The target is a VRR-NUC domain-containing protein from Pseudomonadaceae.

Target sequence: MASKAPLETQEQSNLIKWFRLQYRPIADCLFCIPNGSVLAGGVVARAKQMTRLKKEGLVVGVSDLFLMQPSCKYHGLFIEMKRKTGATVSEDQLKFIERAEKQGYKAVVCKGFEEAKDVIQDYLDVKG

Starting nanobody, numbered sequentially along the chain: EVQLVESGGGLVQAGGFLRLSCELRGSTSNSYFMAWFRQAPGKEREFVAGMGSTTEYAEFVKGRFTISRDNAKSTVYLQMSSLKPEDTAIYFCARGVGVSSDTSPLMYYYWGRGTQVTVSS

Folding the sequences together gives this model.
Amino acid sequence: MASKAPLETQEQSNLIKWFRLQYRPIADCLFCIPNGSVLAGGVVARAKQMTRLKKEGLVVGVSDLFLMQPSCKYHGLFIEMKRKTGATVSEDQLKFIERAEKQGYKAVVCKGFEEAKDVIQDYLDVKG
Amino acid sequence: EVQLVESGGGLVQAGGFLRLSCELRGSTSNSYFMAWFRQAPGKEREFVAGMGSTTEYAEFVKGRFTISRDNAKSTVYLQMSSLKPEDTAIYFCARGVGVSSDTSPLMYYYWGRGTQVTVSS
Repeated sequence: MASKAPLETQEQSNLIKWFRLQYRPIADCLFCIPNGSVLAGGVVARAKQMTRLKKEGLVVGVSDLFLMQPSCKYHGLFIEMKRKTGATVSEDQLKFIERAEKQGYKAVVCKGFEEAKDVIQDYLDVKG
Repeated sequence: EVQLVESGGGLVQAGGFLRLSCELRGSTSNSYFMAWFRQAPGKEREFVAGMGSTTEYAEFVKGRFTISRDNAKSTVYLQMSSLKPEDTAIYFCARGVGVSSDTSPLMYYYWGRGTQVTVSS
């Protein structure tokens, strides 16, 4: 239970590393979005950080990654990274995904590096 | 906006056949996991079959139902055979938010209105 966040972080880091090597011309188009999933300190410190981030524009439920590259009919791709097993998706995350789709973005929950890699490769397929 | 339109339900005798269809309309890709759920009166909605990167069937379906899809028509099908009275339910099509299997209805945001299947003995 306590180790779930590190596993998701590792899967995400692997994806970023892979993407930067595979798609060098657009390497910086895939980037993380602050969403409060990794905050430092104890309970009180994390709560203060979250309150400040919300005032600064953090959207609860926002996906972990955004690929700022239009493809097919979509303006970009949001990716919610989850661990390979036992993943759950919060109501706030589902609401964000719906909002992104209404605005013409693709938004996908990915269970681990391999799934996210496949999603990105499919998304960037020019056959469209 | 994403819309799911089911059709193909009806009244059929035990042992019979039905083919349910679910047309995906709106701005959505064919890569998402698609699932059929069913709900009998007084019961919770339960997973029947799904298709995405893999295909999955509920144990009670084994061998009787086949899920398939036609990406050119943006349509998912559930071919039902050897129907039993206990298959009587409203059948719902759902689009997942990911590409891999999930049997929990809580992992689905987009749902059709459902189509009634009634199997008489």

Nothing here has been tested at the bench, and all structures and binding effects are model predictions.

The first mutant has arginine in place of the binder's Tyr32, in CDR1, and is predicted to bind far worse. The tyrosine lies against the target's Lys106 and Val108 and hydrogen-bonds to Glu101 and the Ala107 backbone. No reliable complex emerges with arginine, but a flexible cation plausibly makes a poor substitute for a ring beside a lysine.

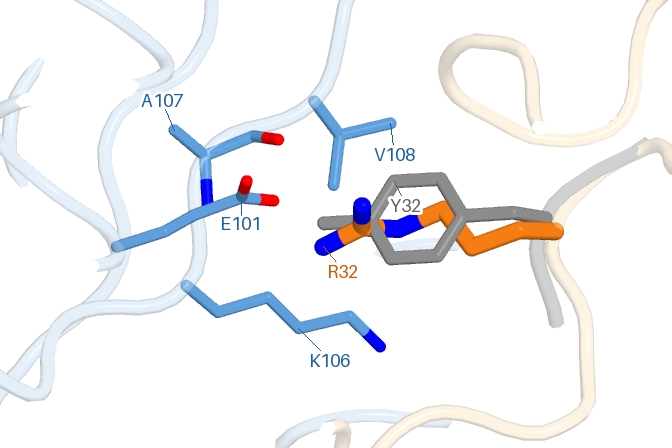
Arginine in place of Tyr32, overlaid on the parent's pose near Glu101, Lys106, Ala107 and Val108, with the old side chain gray, the new one orange and target residues blue. Dashes in these pictures mark polar contacts in a single prediction; a bond that most other predictions lack is treated as absent in the text.

With phenylalanine in place of Tyr110, in CDR3, the binder ranks lower. The ring still rests on the target's Glu101, but the hydrogen bond to that carboxylate goes with the hydroxyl, which probably accounts for the loss.

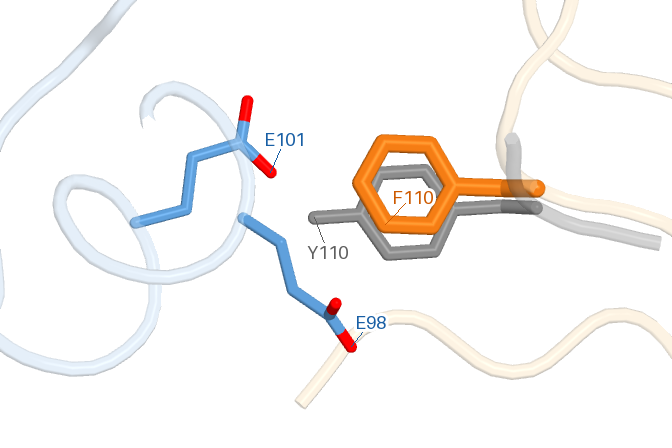
Phenylalanine in place of Tyr110, with the target's Glu98 and Glu101.

Phenylalanine in place of Ser29, tyrosine in place of Val97 and tryptophan in place of Met107 are together strongly disfavored by the calculation. In the parent sequence, Ser29 bonds through its backbone to the target's Tyr74, and Met107 lies on target residues Thr88 and Val89. Val97 nestles among the target's Leu94, Ile97 and Val109, pairing backbones with the last. The mutant cannot be placed with confidence, so crowding is only a guess and no single edit can be blamed.

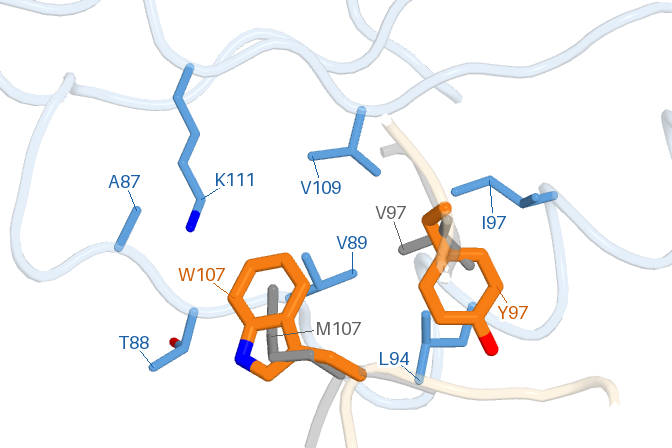
Tyrosine in place of Val97 and tryptophan in place of Met107, with the target's Ala87, Thr88, Val89, Leu94, Ile97, Val109 and Lys111.

A mutant with lysine in place of Ser27 and phenylalanine in place of Tyr32 ranks far lower. Ser27 only grazes the target's Lys73, so lysine could bring like charges together, while phenylalanine cannot make the hydrogen bonds of Tyr32. Without a dependable pose, these possibilities remain unseparated.

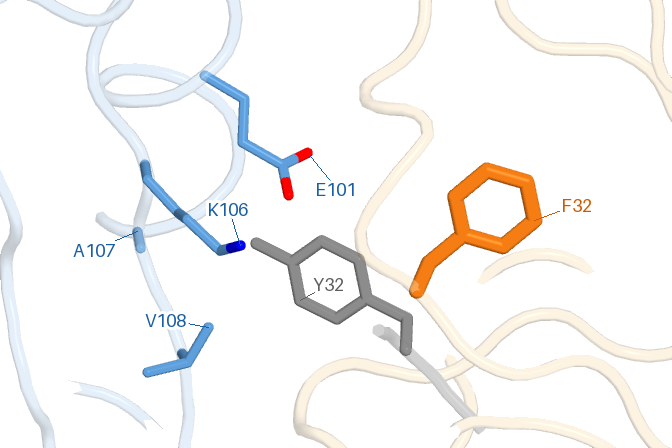
Phenylalanine in place of Tyr32, with the target's Glu101, Lys106, Ala107 and Val108.

Combining tryptophan in place of Tyr32, valine in place of Ser100 and threonine in place of Tyr109 is computed to be highly unfavorable. The edits enlarge the ring at 32, remove the hydroxyl that bonds to the target's Glu115, and shorten a residue that reaches its Leu94 and Glu98. The model settles on no clear binding mode, and the individual costs are unknown.

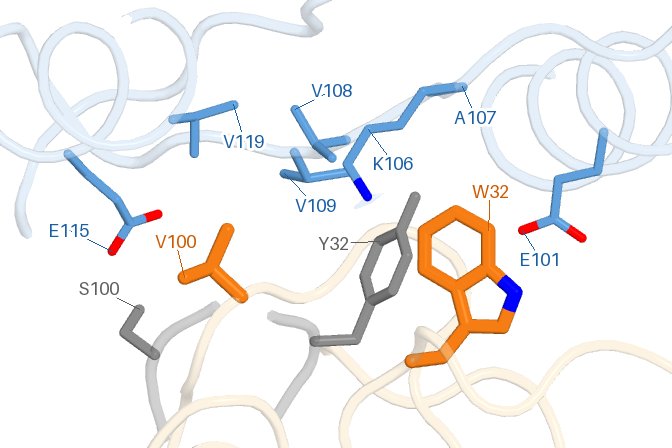
Tryptophan in place of Tyr32 and valine in place of Ser100, with target residues including Glu101, Val108 and Glu115.

With isoleucine in place of Thr28, phenylalanine in place of Tyr32 and tryptophan in place of Met107, the nanobody is expected to be a stronger binder. Ile28 settles against the target's Tyr74, which threonine hardly reached. Phe32 gives up the tyrosine's hydrogen bonds but stays on the target's Val108. Trp107 keeps the methionine's contacts with Thr88 and Val89 and spreads onto the target's Lys82, Ala87, Val109 and Lys111. The added burial probably helps, though no edit is isolated. Phe32 and Trp107 are evidently tolerated in this combination, and the mutant becomes the parent sequence.

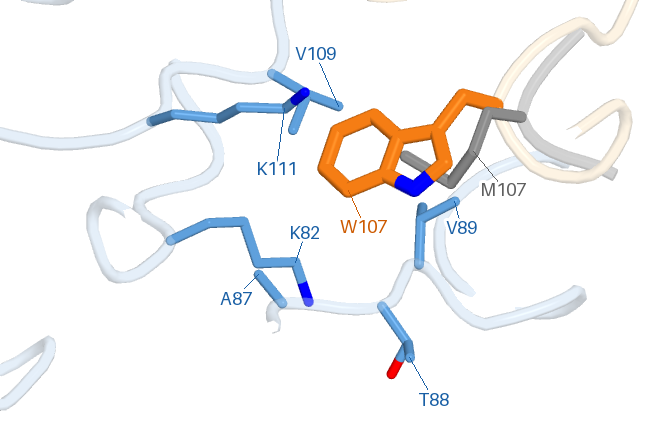
Tryptophan in place of Met107, with the target's Lys82, Ala87, Thr88, Val89, Val109 and Lys111.

Asparagine in place of Ser31, together with isoleucine in place of Asp102, is predicted to weaken binding greatly. Both original residues engage target lysines, Ser31 by a hydrogen bond to Lys106 and Asp102 by a salt bridge to Lys111. Isoleucine cannot form that bridge, but the mutant has no trustworthy pose to show which edit matters more.

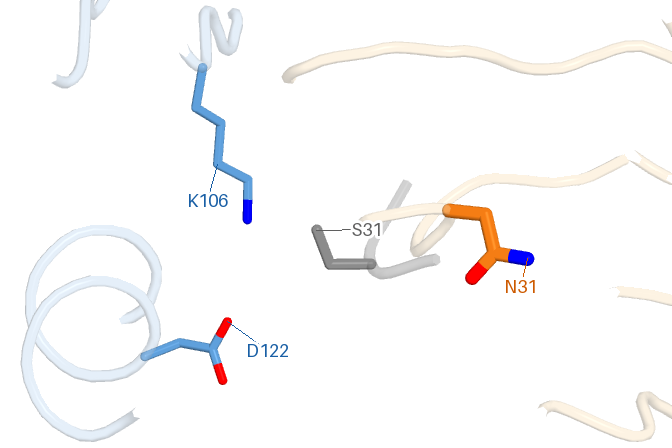
Asparagine in place of Ser31, overlaid on the parent's pose, with the target's Lys106 and Asp122.

The calculation strongly disfavors arginine in place of Ser100 paired with aspartate in place of Trp107. Arg100 trades the serine's hydrogen bond to the target's Glu115 for packing there and a salt bridge to Asp118. Asp107 bridges to the target's Lys111 but surrenders the broad footprint of the indole. The binder shifts and loses its backbone bonds to the target's Tyr74 and Lys111. New charge pairs and some fresh CDR1 contacts apparently cannot make up for this.

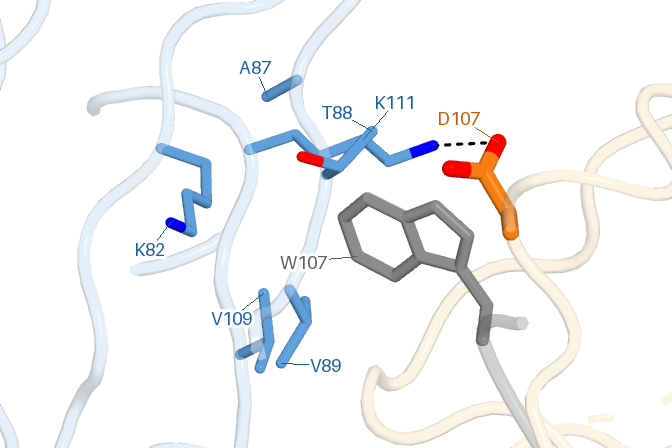
Aspartate in place of Trp107, with the target's Lys82, Ala87, Thr88, Val89, Val109 and Lys111.

Arginine in place of Ser29 and serine in place of Asp102 give a mutant that ranks much lower. The pose moves, and Arg29 pairs with the target's Glu91 instead of bonding to Tyr74. Ser102 finds no lasting partner to replace the target's Lys111, and the binder's Ser31 lets go of target Lys106. Either edit could be driving the shift.

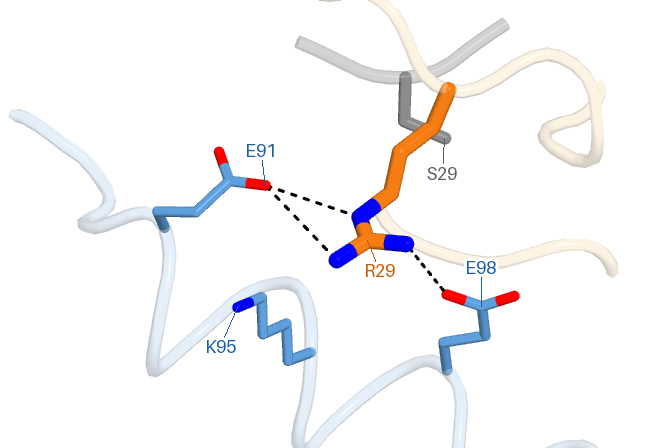
Arginine in place of Ser29, with the old binder overlaid on the new pose and the target's Glu91, Lys95 and Glu98.

Leucine in place of Phe32 is predicted to bind worse. Both side chains touch the target's Val108, and the mutant even adds packing elsewhere, so the contacts do not explain the drop. The flat phenyl ring may simply fit this strand surface better.

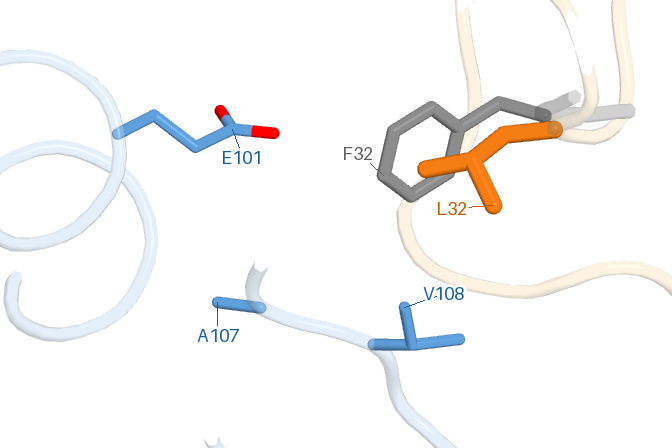
Leucine in place of Phe32, with the target's Glu101, Ala107 and Val108.

Histidine in place of Val99, in CDR3, is expected to make a much weaker binder. Like valine, it lies on the target's helical Glu115 and Val119, and it adds a backbone bond to target Val109. However, the binder's Ser29 loses its bond to the target's Tyr74. A larger, more polar ring may sit awkwardly here and disturb the fit farther away.

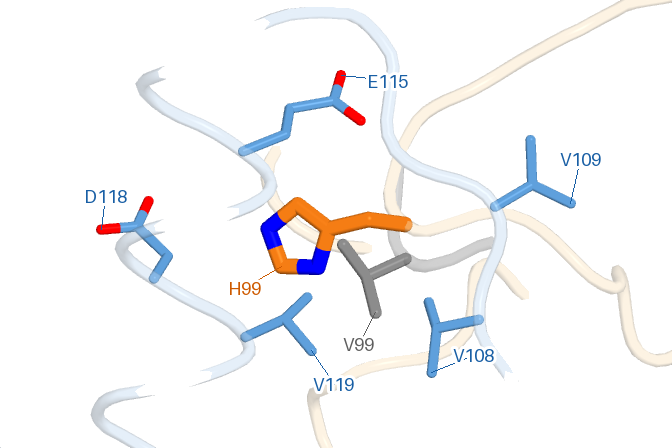
Histidine in place of Val99, with the target's Val108, Val109, Glu115, Asp118 and Val119.

Valine in place of the binder's Tyr109 is favored by the calculation. The tyrosine packs on the target's Leu94 and Glu98 and hydrogen-bonds to the latter, whereas valine only brushes them. In exchange, the binder's Val97 gains contact with target Ile97, and its Tyr110 with target Glu98. Removing the ring may let these neighbors sit closer. This mutant is the new parent sequence.

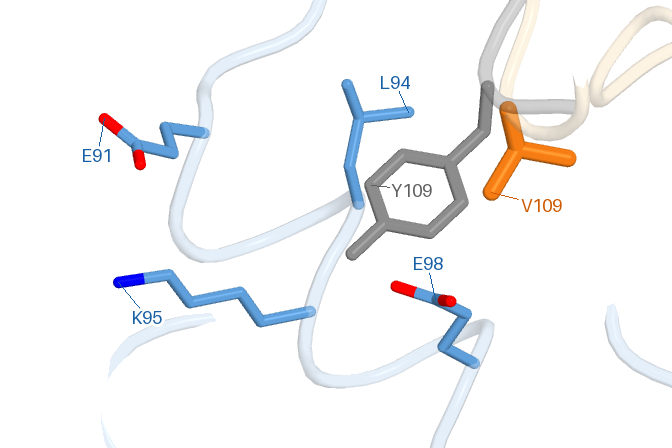
Valine in place of Tyr109, with the target's Glu91, Leu94, Lys95 and Glu98.

Proline in place of Ser27 ranks about level with the parent sequence, which is kept. Serine skims the target's Lys73 and proline skims Lys73 and Tyr74, consistent with a position on the rim of the interface.

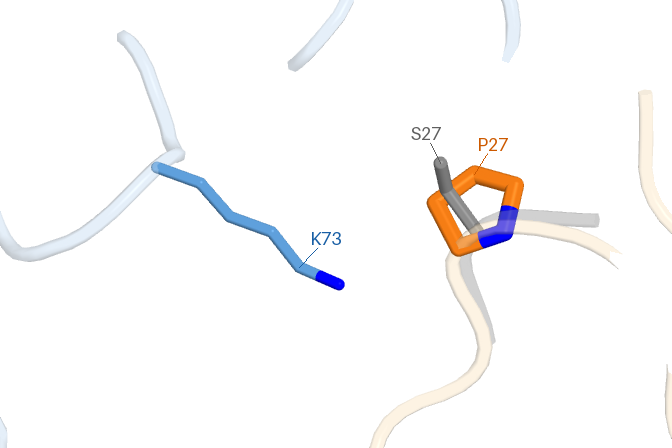
Proline in place of Ser27, with the target's Lys73.

With alanine in place of Ser27, predicted binding is essentially unchanged. Alanine has no persistent contact, although the binder's Ile28 and Ser29 gain packing on the target's Tyr74. The serine hydroxyl seems to contribute little, and the edit is not carried forward.

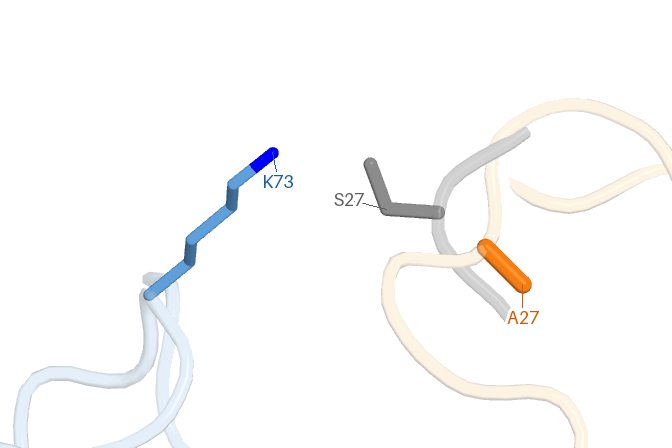
Alanine in place of Ser27, with the target's Lys73.

Alanine in place of Gly98 and asparagine in place of Leu106, both in CDR3, are computed to be favorable. Leucine scarcely meets the target's Val89 and Leu94, but the asparagine amide hydrogen-bonds to the Val89 backbone. Next door, the binder's Trp107 gains a bond to the backbone of target Ala87. Ala98 makes only glancing contact, as glycine did, though it may stiffen the loop. The credit cannot be divided, and both edits enter the parent sequence.

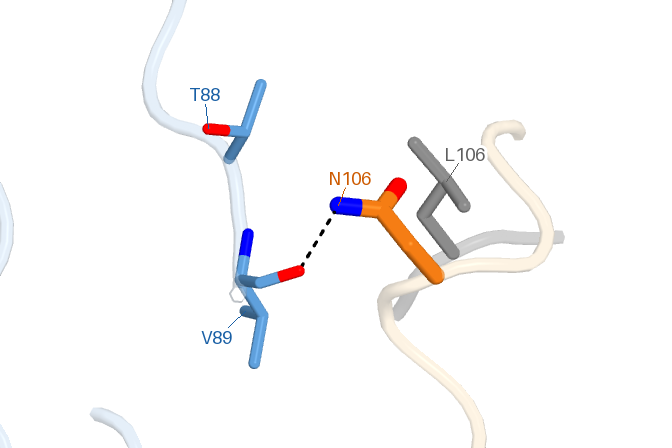
Asparagine in place of Leu106, with the target's Thr88 and Val89.

A mutant carrying glutamate in place of Ser100 and asparagine in place of the binder's Val109 is predicted to bind far worse. Glu100 puts a negative charge beside the target's Glu115, where serine offered a hydrogen bond. Asn109 loses the packing that valine now makes on the target's Glu98. Bonds to the target's Tyr74, Ala87 and Val89 also disappear. Repulsion is a likely contributor, but it is not tested alone.

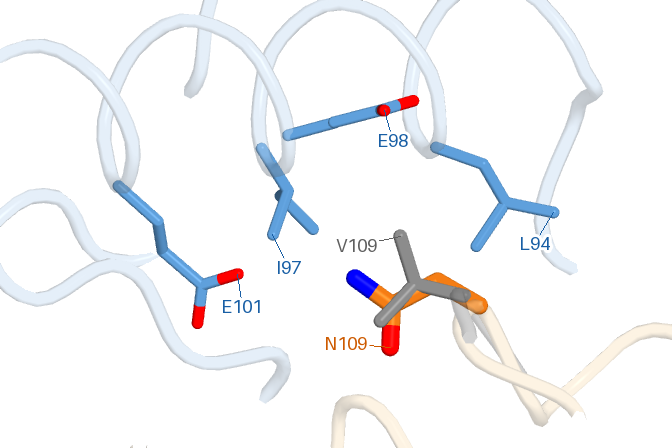
Asparagine in place of Val109, with the target's Leu94, Ile97, Glu98 and Glu101.

The binder ranks far lower with leucine in place of Tyr108. The tyrosine hardly touches the target's Leu94 and leucine makes no stable contact, yet hydrogen bonds from the binder's Ser29, Ser31 and Ser101 are lost. Direct contact cannot account for this, which suggests that the ring supports the shape of CDR3.

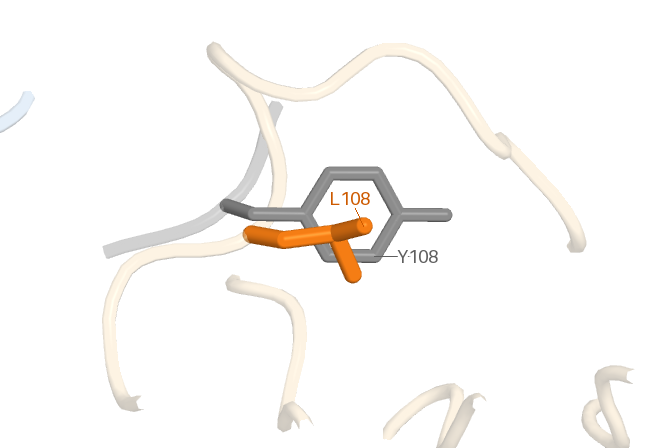
Leucine in place of Tyr108, with no target residue near enough to draw.

Arginine in place of Val97 with aspartate in place of Trp107 is heavily disfavored. The nanobody docks differently, with Arg97 against the target's Asp122 and near the like charge of Lys127, and Asp107 without a steady partner. Putting charges at both of these hydrophobic anchors probably removes much of what holds the original pose.

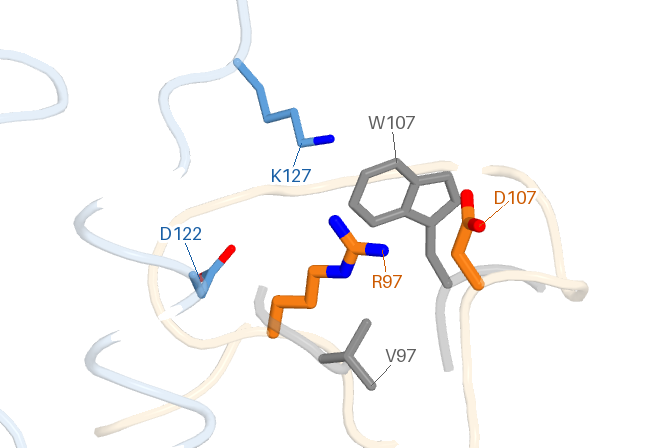
Arginine in place of Val97 and aspartate in place of Trp107, with the old binder overlaid on the new pose and the target's Asp122 and Lys127.

The best design overall is the parent sequence carrying Ile28, Phe32, Ala98, Asn106, Trp107 and Val109. It ranks far above the starting nanobody, and its interface is modelled with confidence.

Final sequence: EVQLVESGGGLVQAGGFLRLSCELRGSISNSFFMAWFRQAPGKEREFVAGMGSTTEYAEFVKGRFTISRDNAKSTVYLQMSSLKPEDTAIYFCARGVAVSSDTSPNWYVYWGRGTQVTVSS

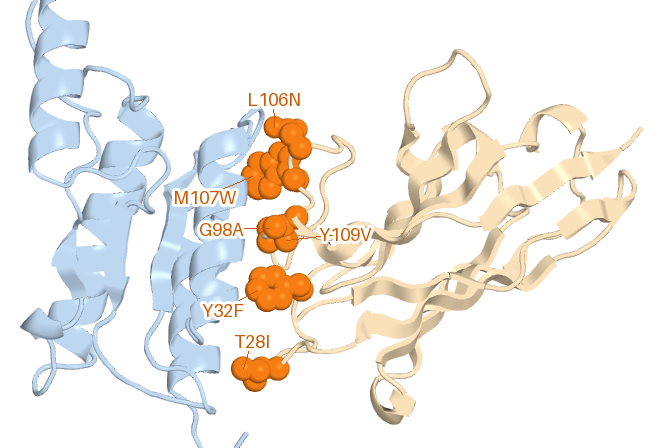
The final complex, with the target pale blue, the binder pale orange and side chains that differ from the start as orange spheres.

For this target, the predictions favor a hydrophobic interface carried mainly by CDR3. The binder's Val97 sits among the target's Leu94, Ile97 and Val109, its Val99 lies on Glu115 and Val119, and its Trp107 covers the target's Ala87 to Val89 loop and neighboring strands. In CDR1, phenylalanine at 32 is preferred to leucine against the target's Val108, and isoleucine at 28 suits its Tyr74.

Around that core, the favored designs match polar partners closely: binder Tyr110 and Arg95 with target Glu101, Ser100 with Glu115, Asp102 with Lys111, Ser31 with Lys106, and Asn106 with the Val89 backbone. On the binder, position 109 does better with valine than tyrosine, 108 is best left as tyrosine despite its slight contact, and 27 accepts small neutral residues. The calculations argue against arginine at 32, histidine at 99 and losing the hydroxyl at 110. With less certainty, since these come only in combinations, they also disfavor charges at 97, 100 or 107 and the removal of Asp102.